Sequence variants of a minibinder against YkuJ

The binder covers a mostly helical surface of YkuJ from Leuconostoc, bordered by strand residues. Leucine, isoleucine and aromatic side chains lie there among several acidic groups. The binder has 76 residues and meets this surface with its first and third helices. All structures and outcomes here are computed predictions, not measurements.

Target sequence: MSPKKKQDTSNLKQILSRLRAMIDSNDNQYQTRRFDAFGIEAVSVDYDQLTGVWTVHEHREVRQFQFDDIDLVAIEIYDVLHDLRLIF

Starting binder: DEPERRFRAFMRRQFDTALEIVRELFAMRGAEPPSEAEFRRLYEAATDAAAGRVRTDVESRRAYRAFLRRILERAN

Structure prediction before any mutation:
Amino acid sequence: MSPKKKQDTSNLKQILSRLRAMIDSNDNQYQTRRFDAFGIEAVSVDYDQLTGVWTVHEHREVRQFQFDDIDLVAIEIYDVLHDLRLIF
Amino acid sequence: DEPERRFRAFMRRQFDTALEIVRELFAMRGAEPPSEAEFRRLYEAATDAAAGRVRTDVESRRAYRAFLRRILERAN
Repeated sequence: MSPKKKQDTSNLKQILSRLRAMIDSNDNQYQTRRFDAFGIEAVSVDYDQLTGVWTVHEHREVRQFQFDDIDLVAIEIYDVLHDLRLIF
Repeated sequence: DEPERRFRAFMRRQFDTALEIVRELFAMRGAEPPSEAEFRRLYEAATDAAAGRVRTDVESRRAYRAFLRRILERAN
């Protein structure tokens, strides 16, 4: 029996907002953000402002992917975090 | 064929999440998403097209993301 969830899809907007802030930052060429669930750093995302390339590190799966599309980055993060919630 | 069964189970499990993602991203772009019926048809066709060649969980996620990318390109 799962507890009543408030809004699962609201996390996608929050993820995109955080990723857009990485694009808009002008302090460093390289930006990194962590996406945690249940006290675990499940995903970290690097953005290179010079090249426009994102790198998504999936720590539990021990793999990484590169994207040039912010929407695909957001989808990947969302799916990894969603899968982790199904475990816990 | 076990890899195919696992892939199809993964895609079935992901359907509701995929539809929600597409609806939210189309809405954010001010575009009309495909209907659920059309989305299901496209999703099942993509599943069938990939099912014979997907062997691993990583490949399953790649096929899933490739489908979503193709759908989202229609919003541009």

Each variant edits the best design so far, initially the starting binder. In L25V+Y64R+R65N, the original L25 rests against target L12 and I75, Y64 against target D79, and R65 against target F67 and E76, with a salt bridge to the latter. The predicted consequence is weaker binding. The variant cannot be placed reliably on the target, so no single edit can be blamed.

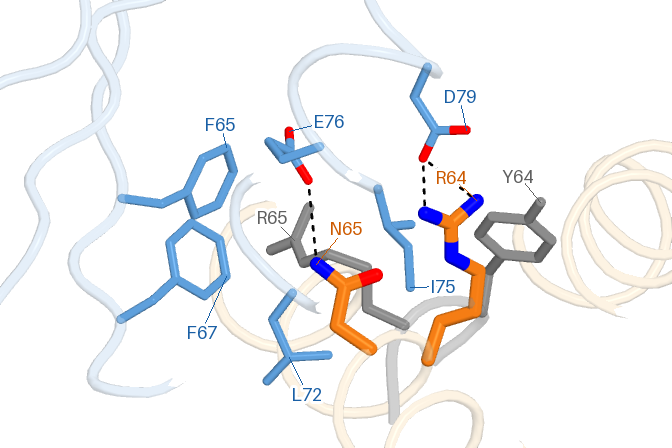
R65N and Y64R near target F67, E76 and D79, with old side chains gray, new ones orange and target residues blue. Dashes in these pictures mark polar contacts in a single prediction; only those that persist from model to model count as bonds in the text.

Q14W+E20N+L68T replaces Q14, which grazes target D79 and D83, E20, which has no steady partner, and L68, which contacts target I75. Predicted affinity sinks below that of the start. No dependable binding arrangement emerges, though a small, polar threonine may cover target I75 less well.

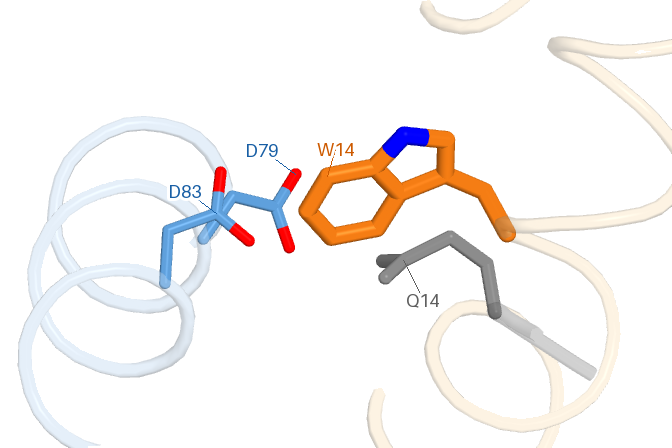
Q14W beside target D79 and D83.

R61A+L72S removes an arginine that pairs with target E76 near the like-charged target R63, and a leucine that just reaches target I75. Modelled recognition of the target is far poorer. The binder's placement is uncertain, leaving the loss of that salt bridge as only a possible cause.

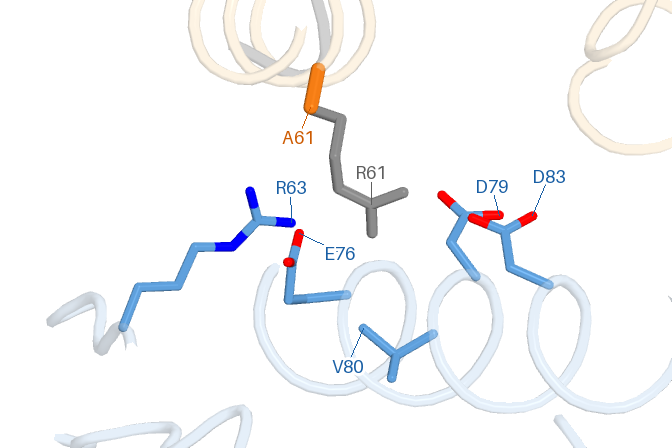
R61A, laid onto the earlier design's pose, with target R63, E76 and D79.

E20L+L25H+R65M changes the unengaged E20, the L25 that contacts target L12 and I75, and the R65 that contacts target F67 and E76. The edits are expected to weaken binding. The complex is too uncertain to read contacts from, but a polar histidine may suit the hydrophobic surroundings of binder position 25 poorly.

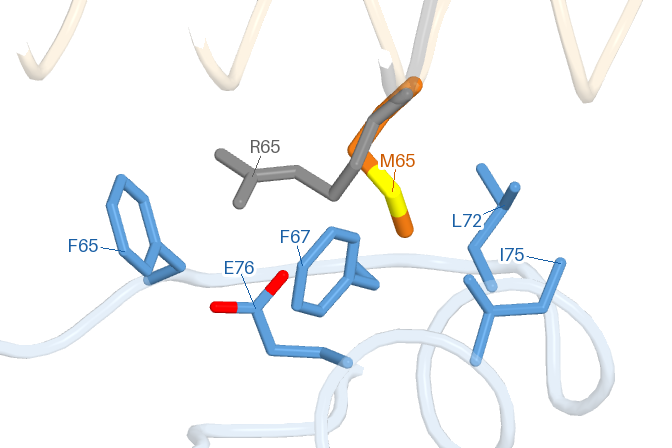
R65M with target F67, L72, I75 and E76.

In M28E+R29P+R61S, the outgoing M28 lies against target K13 and L16, while R29 and R61 form salt bridges with target D71 and E76, respectively. Computed affinity falls far below that of the start, with no reliable placement. Both bridging charges are gone, and proline may also distort the first helix.

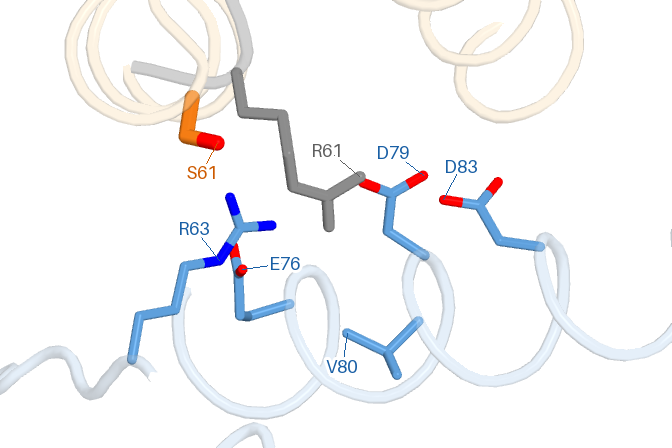
R61S near target R63, E76 and D79.

E20F+I21L alters E20, with no steady contact, and I21, which touches target I75 and Y78. Predicted recognition is far better, and this becomes the best design so far. F20 lies against target D8 and Y78, while L21 keeps the isoleucine's partners and adds target L12. Elsewhere, binder L25 gains target D71, binder R61 and R62 gain target F65, and binder Y64 stops packing against target D79. The pair probably extends the hydrophobic face while removing an acid near target D8, though their shares cannot be separated.

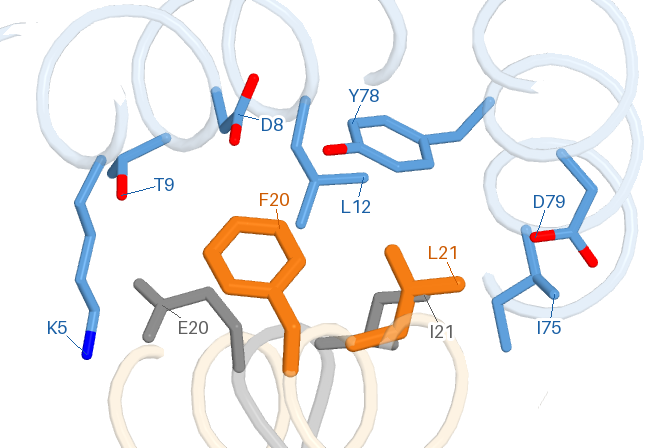
E20F and I21L among target D8, L12, I75 and Y78.

L68M exchanges a third-helix leucine that contacts target I75. The computed consequence is stronger binding, and the edit is carried forward. M68 touches the same residue, while binder R65 loses its packing against target E76. Flexible methionine may fit better, but the contacts do not explain the gain.

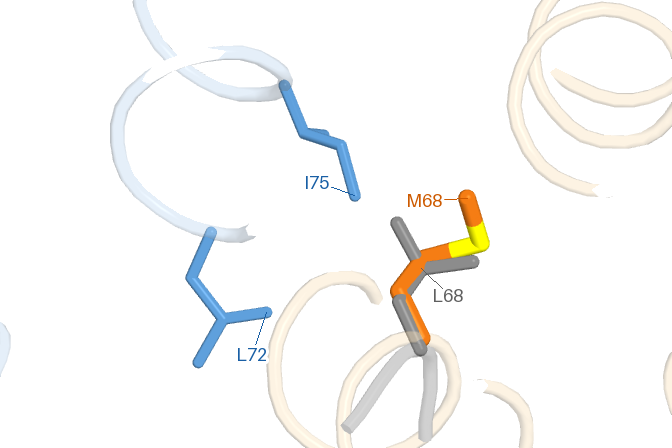
L68M beside target L72 and I75.

F20T+V58E replaces the ring lying against target D8 and Y78 and the valine against target F65. Predicted affinity drops far below the best design so far. Neither new residue holds a steady contact, binder E24 loses target T9, and binder R61 loses its salt bridge to target E76. Uncovering two aromatic target residues probably accounts for much of the cost.

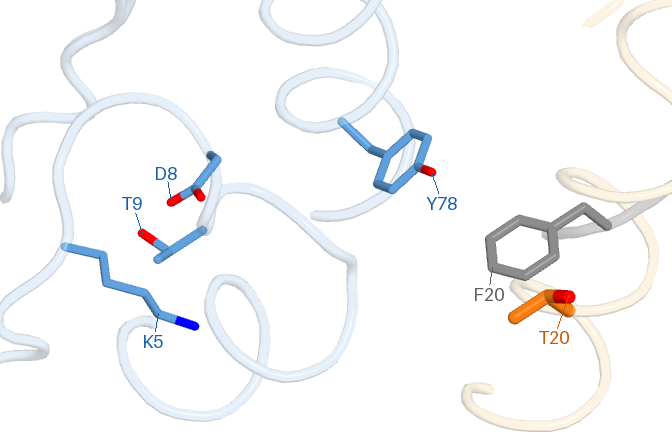
F20T with target D8, T9 and Y78.

F20W alone enlarges the ring that meets target D8 and Y78. Modelled recognition is far poorer. W20 keeps both partners and adds target T9, but binder E24 loses target L12. The bulkier indole may disturb the seating of the first helix, so an aromatic ring is apparently not enough.

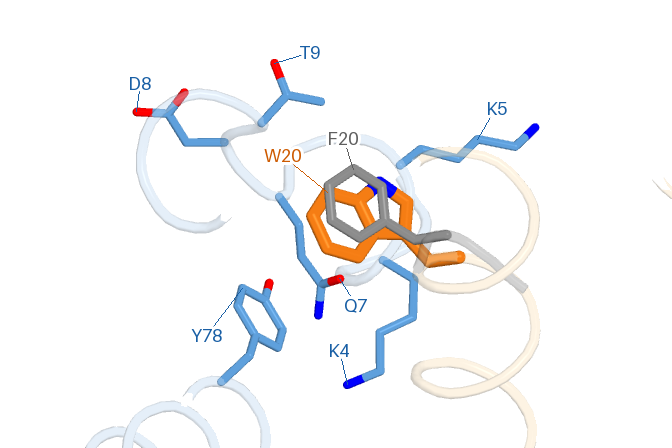
F20W among target K5, D8, T9 and Y78.

In L21Y+R29Y+Y64K, the existing L21 touches target L12, I75 and Y78, R29 pairs with target D71, and Y64 hydrogen-bonds to target D79. Binding is predicted to weaken greatly. Y21 keeps the leucine's partners and hydrogen-bonds to target D79, Y29 hydrogen-bonds to target D71, and K64 forms a salt bridge with target D79. However, binder L25 and M28 lose target L12, and binder E24 loses its hydrogen bond to target T9. The new polar contacts seem not to repay the disrupted packing.

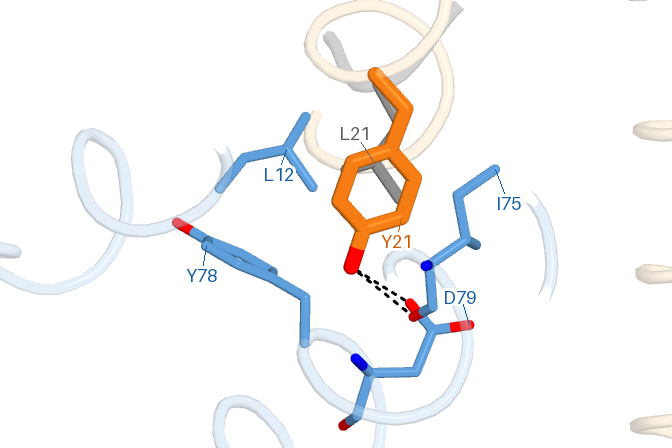
L21Y with target L12, I75, Y78 and D79.

R12E+F20Q+S60A changes two residues without steady partners, along with the F20 that rests on target D8 and Y78. Expected affinity sinks far below the best design so far. E12 and A60 remain unengaged, and Q20 hydrogen-bonds to target Y78. Binder E24 shifts from target T9 to S10, and binder R61 loses a salt bridge to target D79. A hydrogen bond is probably a poor substitute for the ring's packing.

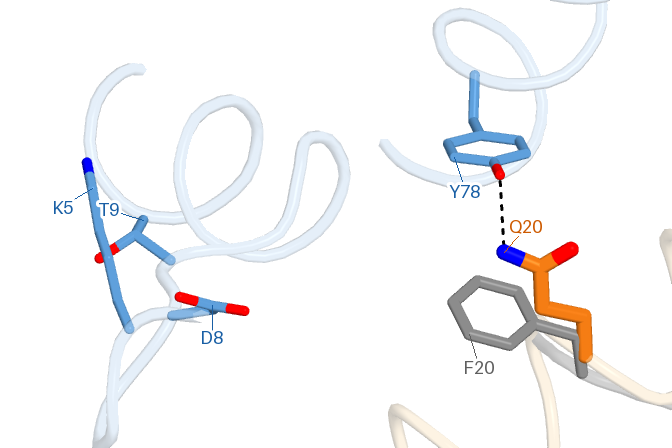
F20Q near target D8, T9 and Y78.

T17V+L25V edits T17, which contacts target Y78, and L25, which contacts target L12, D71 and I75. Computed recognition is far poorer. V17 adds target H82, but V25 retains only target D71. Valine seems too short to reach the hydrophobic pair from position 25, although that edit is not tested alone.

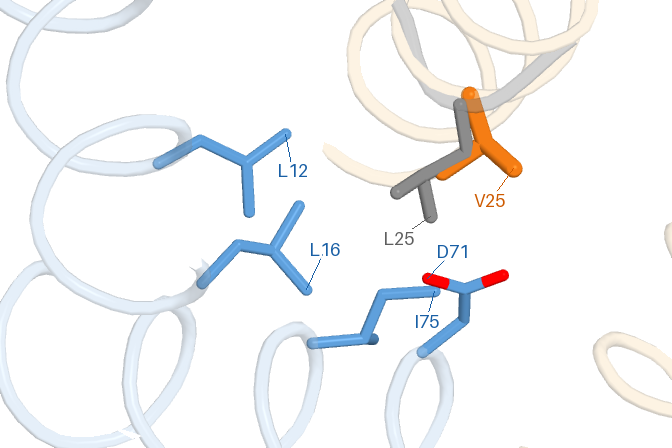
L25V with target L12, D71 and I75.

R29H+R61F+R69W replaces three salt-bridging arginines: R29 pairs with target D71, R61 with target E76, D79 and D83, and R69 with target D68 while touching target L72. The predicted result is much weaker binding. H29 hydrogen-bonds to target D71, F61 meets target R63 and F65, and W69 meets target D69 and L72. Binder V58 loses target F65, and binder Y64 its hydrogen bond to target D79. Removing so much positive charge probably suits this acidic surface badly.

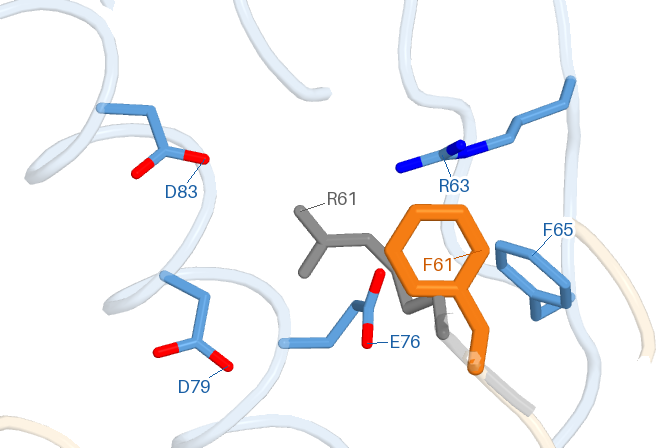
R61F among target R63, F65, E76 and D79.

In F20N+E24H, the old F20 contacts target D8 and Y78, while E24 hydrogen-bonds to target T9 and lies against target T9 and L12. Modelled affinity falls far below the best design so far. N20 only brushes target K5 and D8, and H24 keeps target T9 but trades target L12 for D8. Losing the phenyl ring is again a likely contributor.

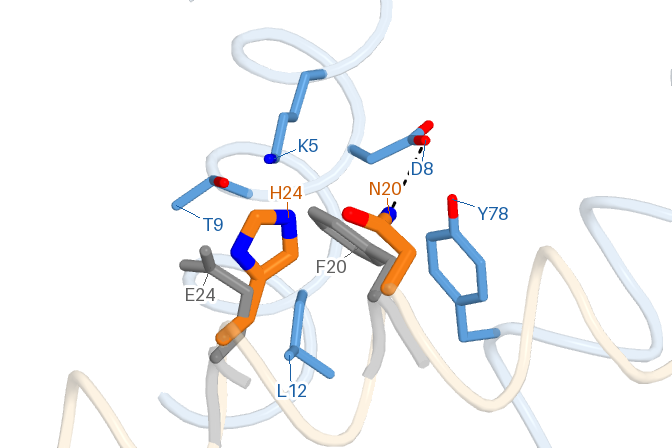
F20N and E24H with target D8, T9, L12 and Y78.

Q14K+R29K+R65M changes Q14, at the fringe of target D79 and D83, R29, paired with target D71, and R65, which touches target F65 and F67 and pairs with target E76. Predicted recognition is far better, and all three edits are kept. K14 forms salt bridges with target D79 and D83, K29 preserves the bridge to target D71, and M65 settles against target F67, L72 and I75. Binder R61 gains packing against target D79 but loses its bridge to target D83, and binder Y64 loses its hydrogen bond to target D79. New charge pairing and hydrophobic contact may both help. R65M also appears in an earlier, poorer variant, so its value may depend on the surrounding sequence.

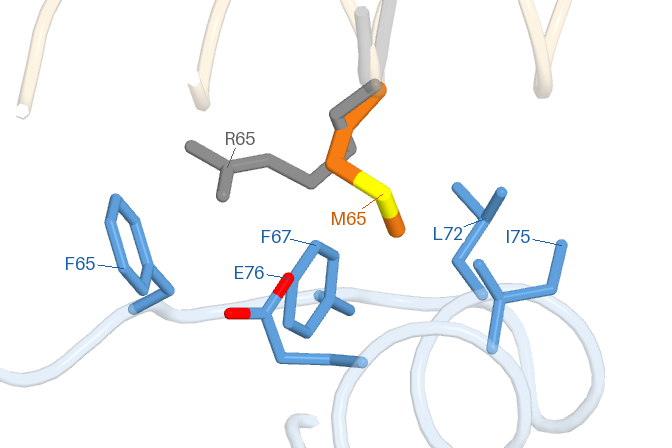
R65M among target F65, F67, L72 and I75.

S60A+R61H+M65H alters the unengaged S60, the R61 that touches target F65 and pairs with target E76 and D79, and the M65 against target F67, L72 and I75. Binding is predicted to be roughly preserved, and the edits are not carried forward. A60 remains unengaged, H61 hydrogen-bonds to target R63 and touches target F65, and H65 meets target F65 and F67 while hydrogen-bonding to target E76. Binder Y64 regains its hydrogen bond to target D79, while binder K14 loses its bridge to target D83 and binder V58 loses target F65. New hydrogen bonds and less repulsion from target R63 may offset the losses.

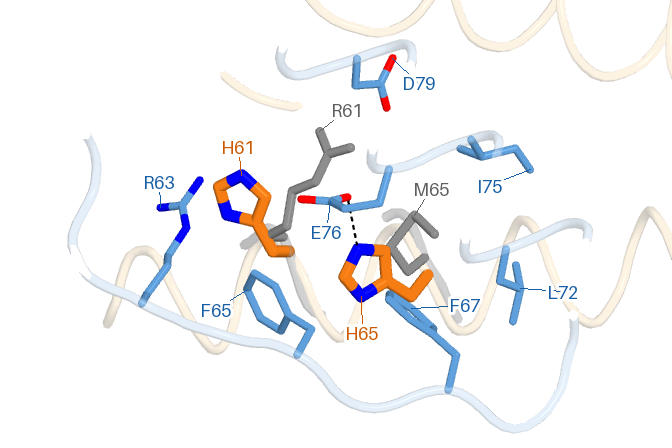
R61H and M65H with target R63, F65, F67 and E76.

The best design overall is Q14K+E20F+I21L+R29K+R65M+L68M, which has a confidently modelled interface and is predicted to bind far better than the start.

Final binder: DEPERRFRAFMRRKFDTALFLVRELFAMKGAEPPSEAEFRRLYEAATDAAAGRVRTDVESRRAYMAFMRRILERAN

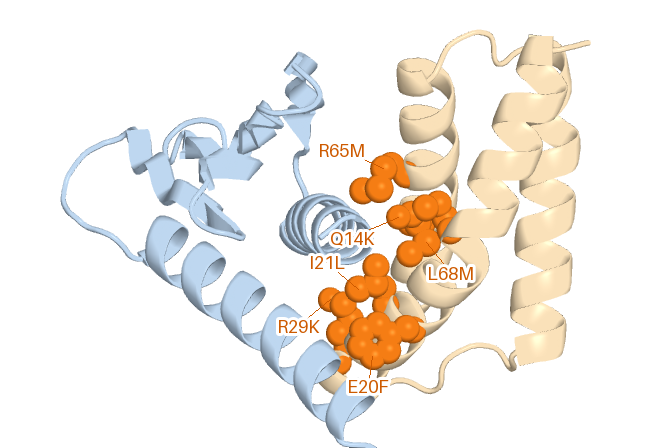
The final complex, with the target pale blue, the binder pale orange and side chains that differ from the start as orange spheres.

The predictions favor a closely fitted hydrophobic center with positive charges around it. On the binder's first helix, T17, F20, L21, L25 and M28 cover target L12, L16, I75 and Y78, while binder E24 hydrogen-bonds to target T9. On the third helix, V58, M65 and M68 cover target F65, F67, L72 and I75. Single edits support phenylalanine over tryptophan at binder position 20 and methionine over leucine at 68. The other preferences, including leucine at 21 and 25, rest on combined edits and modelled contacts.

Around that center, the predictions favor lysine or arginine at binder positions 14, 29, 61 and 69, facing target D68, D71, E76, D79 and D83, although histidines at 61 and 65 are tolerated together. They disfavor variants with polar or oversized residues at binder position 20, tyrosine at 21, shorter or polar residues at 25, small residues at 61, or several salt bridges removed at once.